The target is the ribonuclease P protein component from a Chlamydiota bacterium.

Target sequence: MSRLKTNGEYRHLRSHSQSHFGQWIIIDYARFSNEESRYGITVTKKFGKAHERNRFKRIVREAFRLAPLPEGIWMNIRPLKKPQSTLDIKSDLDGFHTQQRAKTSC

Starting nanobody, numbered sequentially along the chain: QVQLQESGGGLVQAGGSLRLSCAASGNIDSSYAMGWYRQAPGKEREFVAGIYRGRTDYADSVKGRFTISRDNAKNTVYLQMNSLKPEDTAVYYCAAWDLDEYTDYWGQGTQVTVSS

Every structure and effect on binding described here is a computed estimate, and none has been measured.

The first step swaps Arg55 to Lys in the binder's CDR2, and the variant is predicted to hold the target about as tightly as the starting design. Arginine packs against the target's Ser17 and Gln18 and forms a salt bridge with its Asp28. Lysine gives these up, still hydrogen bonds to Ser17, and adds bonds to the backbone of Arg14 and Ser17. One set of polar contacts seems to substitute for another. The starting sequence remains the working design.

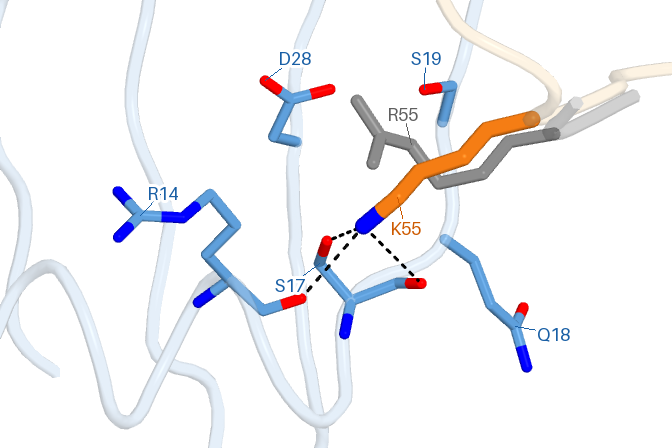
Arg55 to Lys near the target's Arg14, Ser17, Gln18 and Asp28, with the old side chain gray, the new one orange and target residues blue. Throughout, dashed lines are the polar contacts of just the one model drawn; the text goes by what most predictions agree on, which may be fewer bonds.

In CDR3, swapping Asp104 to Glu boosts predicted binding. Aspartate only grazes Lys81, in a target loop, whereas glutamate forms a salt bridge with it. The extra methylene group probably carries the same negative charge into pairing range. Glu104 joins the working design.

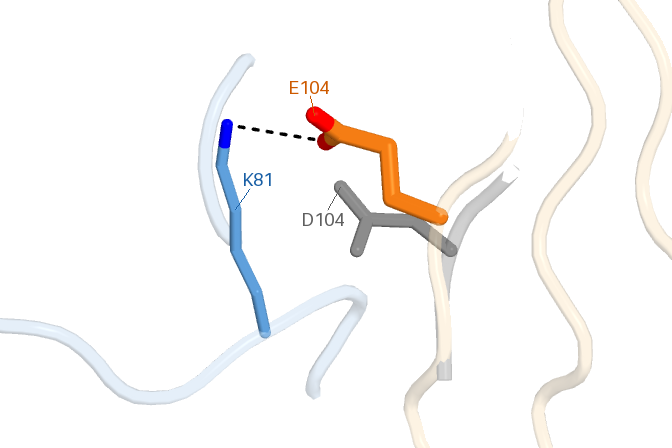
Asp104 to Glu beside the target's Lys81.

The next step combines Tyr52 to Ser with Tyr58 to Arg in CDR2, and in a word the prediction is worse. Serine keeps tyrosine's contact with the target's Phe21 and its hydrogen bond to Arg78, but no longer reaches Ile26. Position 58 only brushes the target's Gln99 with either residue. Elsewhere, the binder's Tyr102 loses a hydrogen bond to the backbone of the target's Thr44. The cost cannot be assigned to either swap, and both are dropped.

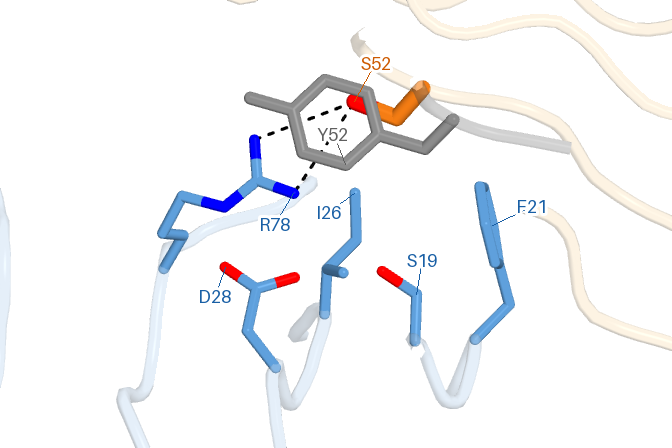
Tyr52 to Ser among the target's Phe21, Ile26 and Arg78.

The Tyr102 to Val variant, altered in CDR3, shows far better predicted binding. Tyrosine hydrogen bonds to the target's Thr44 and lies against Lys46, Phe47 and Pro79. Valine keeps the last two and also packs against Lys81 and Lys82, whose long hydrocarbon stems can serve as nonpolar surface.

Its neighbors adjust as well. The binder's Leu99 reaches the target's Ile26, and Asp100 gains a hydrogen bond from its backbone to Thr44 and packs against Lys46. The compact side chain seems to let the whole loop seat better, outweighing the loss of the salt bridges from the binder's Glu101 and Glu104. Val102 is carried forward.

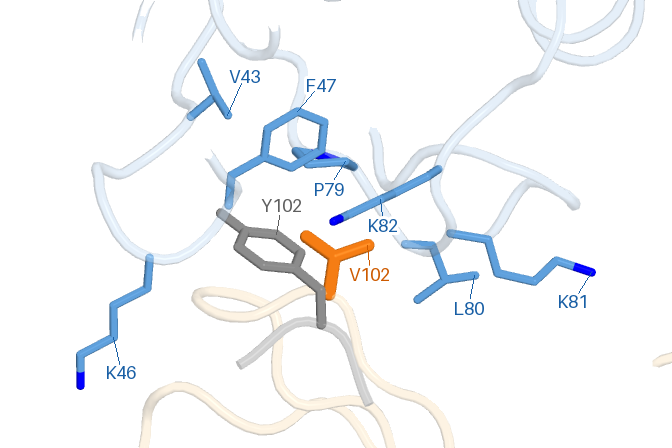
Tyr102 to Val with the target's Lys46, Phe47, Pro79, Lys81 and Lys82.

After Gly50 to His and Asp57 to Leu in CDR2, the binder is expected to hold the target far more loosely, and it has no reliable placement. In the working design, Gly50 lies just at the edge of the target's Phe21, while Asp57 rests against His20 and Phe21 and hydrogen bonds to the Phe21 backbone. Histidine may crowd the site, and leucine's side chain cannot make that bond. Either could be responsible, and neither is kept.

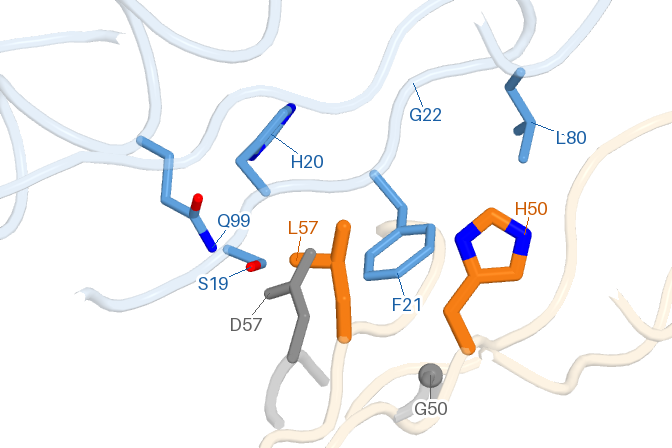
Gly50 to His and Asp57 to Leu near the target's Ser19, His20 and Phe21.

Swapping Asp100 to Glu in CDR3 makes little difference to predicted binding. Glutamate keeps the bond from its backbone to the target's Thr44 and gains a salt bridge with Arg78, but loses aspartate's packing on Lys46 and its main-chain hydrogen bond with the target's Phe47. The binder's Glu101 and Glu104 also recover their salt bridges to Lys46 and Lys81. More charge pairs bring no net gain here, perhaps because they come at the expense of close fit. Asp100 stays.

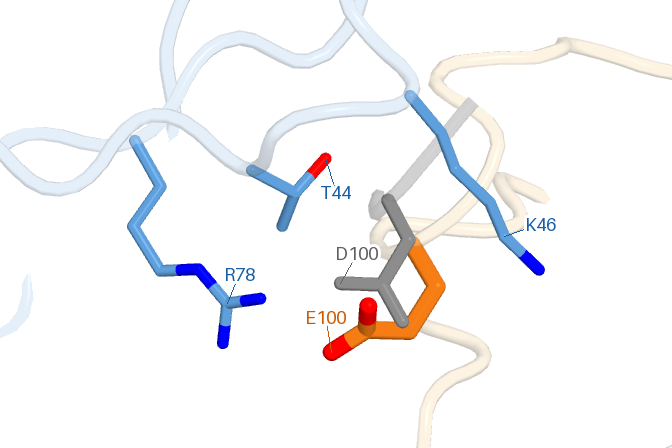
Asp100 to Glu with the target's Thr44, Lys46 and Arg78.

For Ile51 to Pro together with Arg55 to His, both in CDR2, the computed verdict is far worse, with no dependable pose. Ile51 makes only glancing contact with the target's Phe21, but proline could distort the backbone that presents its neighbors. Histidine is shorter than arginine and mostly uncharged, a poor substitute in the contacts with the target's Ser17, Gln18, Ser19 and Asp28. These explanations cannot be separated, and the working design is unchanged.

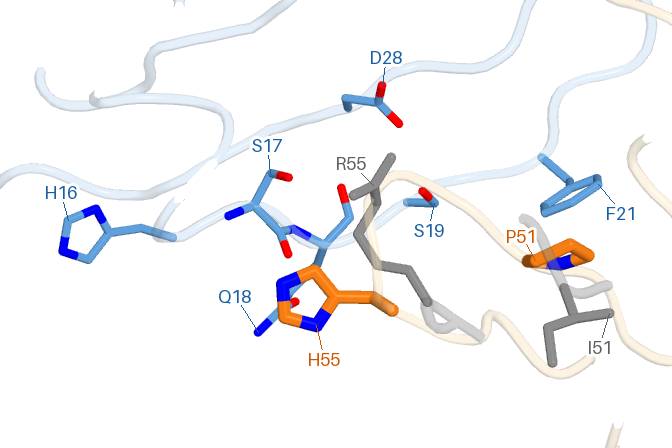
Ile51 to Pro and Arg55 to His, overlaid on the earlier design's pose near the target's Ser17, Gln18, Phe21 and Asp28.

A variant pairing Gly50 to Val with Asp100 to Glu shows far poorer predicted binding. The binder adopts a different pose, in which Val50 packs against the target's Phe21 and Glu100 leaves Thr44, Lys46 and Phe47 to skim Ser17 and Gln18. Since Glu100 alone is neutral in this same working design, valine is the likely cause. Position 50 appears to lack room for a bulky side chain, which would also fit the histidine result. Both swaps are discarded.

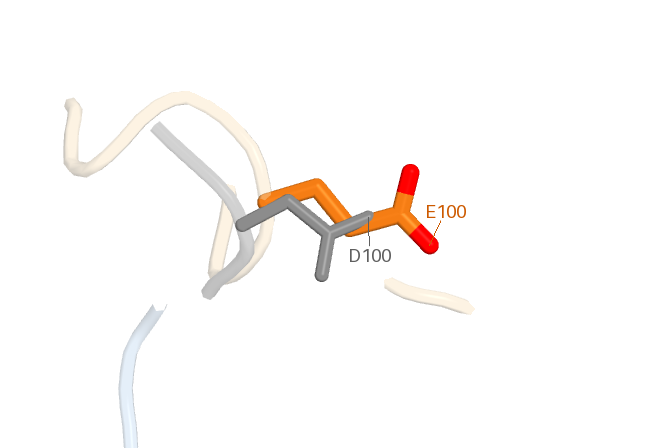
Asp100 to Glu, with the old binder overlaid on the new pose and no target residue near enough to draw.

After Tyr52 to Ile, the binder is predicted to grip about as tightly as the working design. Isoleucine still packs against the target's Phe21, but loses tyrosine's contact with Ile26 and its hydrogen bond to Arg78. Both therefore look dispensable, so the lost Ile26 contact alone is unlikely to explain the earlier result with serine. Tyr52 stays for now.

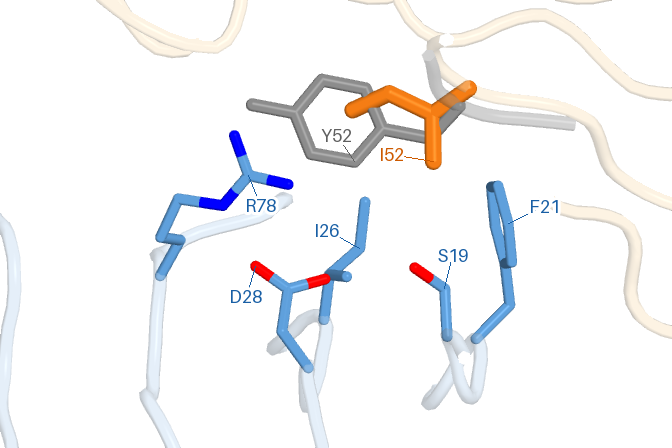
Tyr52 to Ile among the target's Phe21, Ile26 and Arg78.

Swapping Tyr52 to Phe along with Trp97 to Phe in CDR3 boosts predicted binding. Phe52 keeps the target's Phe21, lets go of Ile26, and packs against Arg78 where tyrosine hydrogen bonds to it. Phe97 keeps tryptophan's contact with the target's Leu80 but no longer touches Phe21. Slightly smaller, less polar rings may suit this largely hydrophobic patch, though the contacts do not clearly explain the gain and neither swap can claim it alone. Both enter the working design.

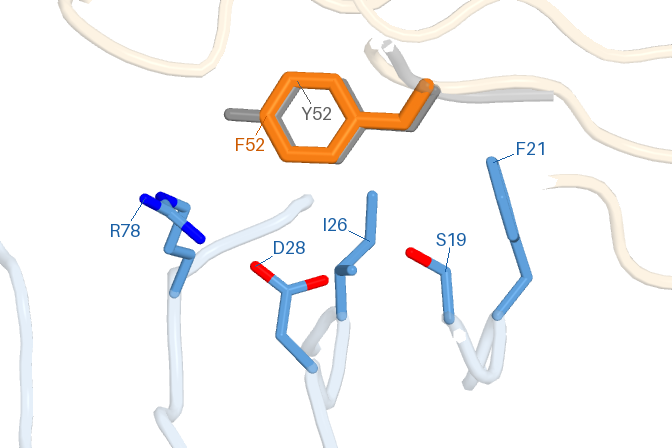
Tyr52 to Phe among the target's Phe21, Ile26 and Arg78.

The prediction for Phe97 to Pro is far worse, and the binder cannot be placed with any certainty. Phenylalanine covers the target's Leu80 from the base of CDR3. Proline has much less reach, lacks a backbone NH and restricts the chain, so it may both uncover Leu80 and misdirect the loop. Phe97 is retained.

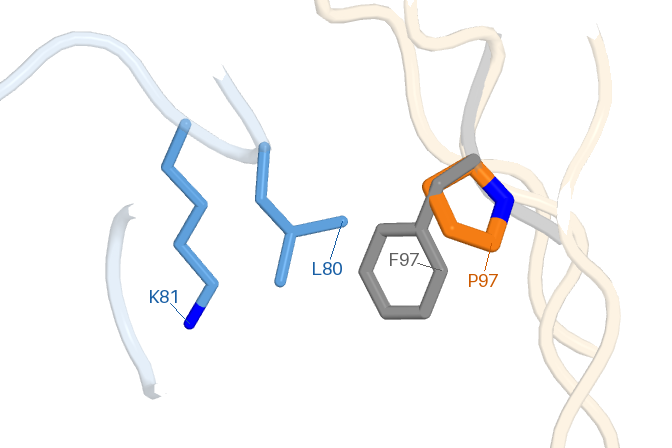
Phe97 to Pro beside the target's Leu80 and Lys81.

The Ala33 to Ile variant, altered in CDR1, shows far poorer predicted binding and again has no trustworthy pose. Alanine's methyl group already packs against the target's Phe21. A larger, branched side chain presumably collides with that ring or with the binder residues around it, however well its hydrophobic character matches. Ala33 stays.

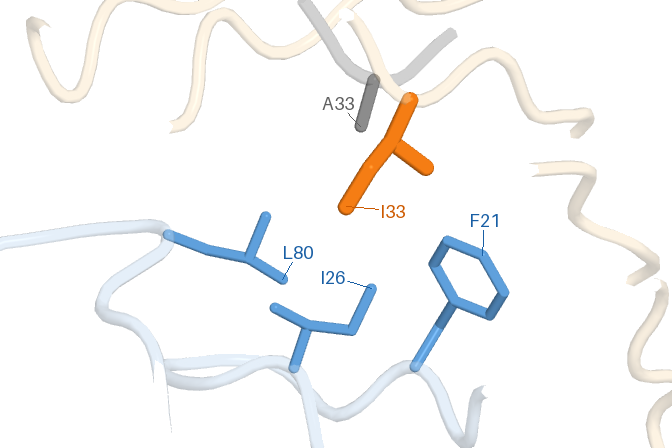
Ala33 to Ile near the target's Phe21, Ile26 and Leu80.

After Phe52 to Trp and Val102 back to Tyr, the binder is expected to hold on far more loosely. Tryptophan leaves the target's Phe21 and lies against Ile26, Asp28 and Arg78. Tyrosine regains its bonds to Thr44 but stops packing against Lys81 and Lys82, and the contacts that Leu99 and Asp100 had gained with Ile26 and Thr44 disappear. This largely reverses the earlier valine swap, so Tyr102 probably accounts for much of the loss, although tryptophan may contribute. Neither is adopted.

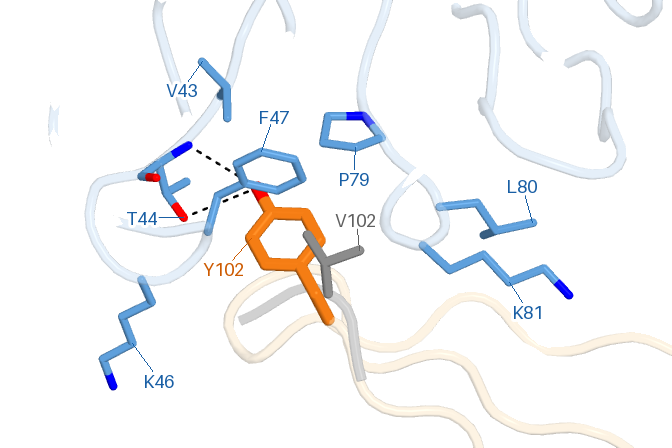
Val102 to Tyr with the target's Thr44, Lys46, Phe47 and Pro79.

On its own, Val102 to His sharply reduces predicted binding. Histidine still touches the target's Phe47 and Pro79 but, like tyrosine, does not pack against Lys81 and Lys82. Both polar rings fare much worse than valine, which suggests that this site prefers a compact aliphatic group able to nestle against the lysine loop. Val102 remains.

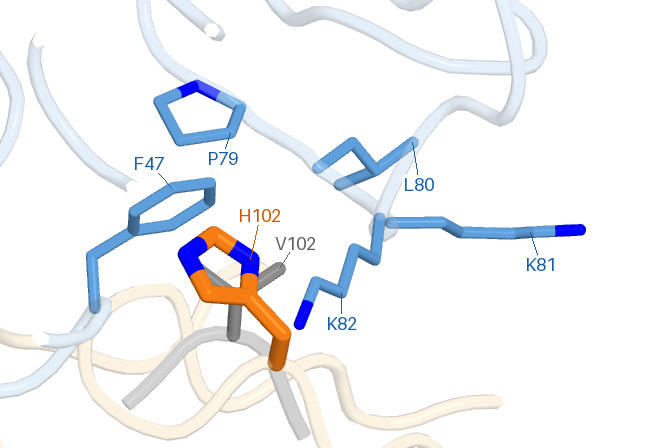
Val102 to His with the target's Phe47, Pro79, Lys81 and Lys82.

In a word, Phe52 to Thr with Asp100 to Asn is predicted to be neutral. Threonine keeps the target's Phe21 and loses Arg78. Asparagine reproduces aspartate's packing on Lys46 and its backbone bonds to Thr44 and Phe47. Unless the swaps offset each other, position 100 needs no negative charge, as might be expected when the main chain does the bonding. The working design is unchanged.

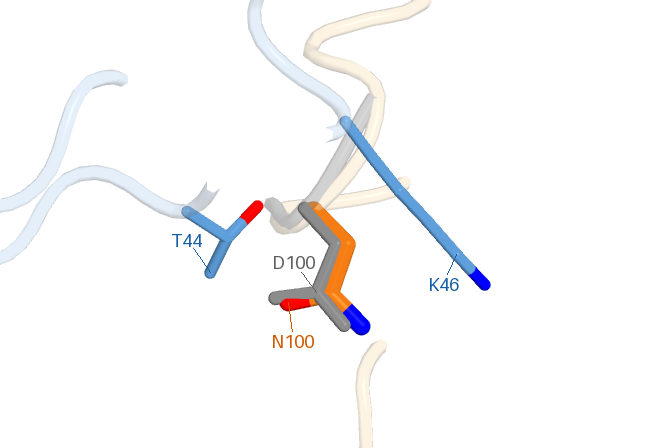
Asp100 to Asn beside the target's Thr44 and Lys46.

The Phe52 to Val variant shows essentially unchanged predicted binding. Valine holds on to the target's Phe21 and gives up Arg78, which the binder's Leu99 now touches. The binder's Arg55 also trades its hydrogen bond to Ser19 for one to the backbone of Arg14. As with isoleucine and threonine, a branched side chain against Phe21 seems sufficient. Phe52 is kept.

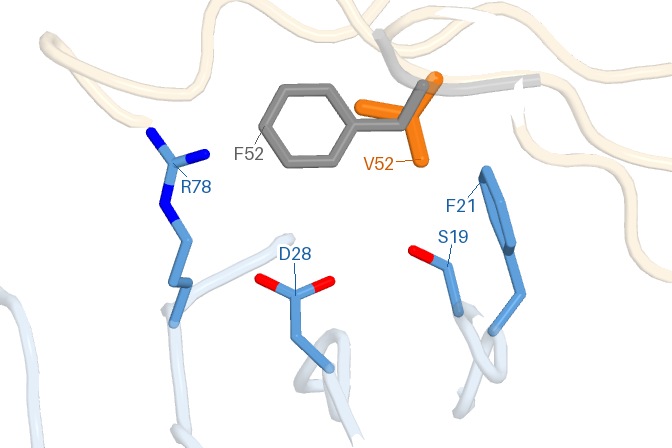
Phe52 to Val near the target's Phe21 and Arg78.

The best design overall carries Tyr52 to Phe, Trp97 to Phe, Tyr102 to Val and Asp104 to Glu. It has a confidently modelled interface and is predicted to bind far better than the starting nanobody.

Final sequence: QVQLQESGGGLVQAGGSLRLSCAASGNIDSSYAMGWYRQAPGKEREFVAGIFRGRTDYADSVKGRFTISRDNAKNTVYLQMNSLKPEDTAVYYCAAFDLDEVTEYWGQGTQVTVSS

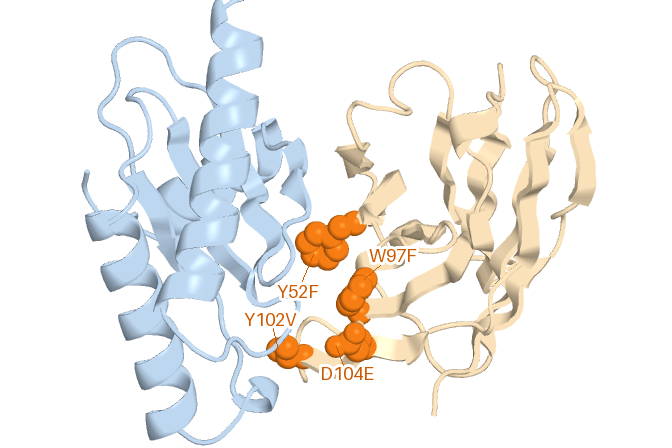
The whole final complex, with the target pale blue, the binder pale orange and the side chains that differ from the start shown as orange spheres.

The predictions favor a binder that fits closely around the target's Phe21, using Ala33, the framework's Phe47, position 52 and Asp57. Positions 33 and 50 are best left as alanine and glycine. Position 52 is more forgiving, accepting aromatic or branched residues that touch Phe21, while serine and tryptophan appear only in poorer double swaps. At the polar edge of this patch, Asp57 bonds to the target's backbone, and position 55 works with a long, basic arginine or lysine.

In CDR3, the predictions favor phenylalanine at 97 and leucine at 99 against the target's Leu80, and above all valine at 102 against its Phe47, Pro79, Lys81 and Lys82. Position 100 bonds through its backbone and tolerates aspartate, glutamate or, apparently, asparagine. Glutamate is preferred to aspartate at 104, beside Lys81, though its salt bridge is absent from the final model. The changes to avoid are added bulk at 33 or 50, polar rings at 102, and proline at 97 and possibly 51. On this target, snug packing appears to count for more than additional salt bridges.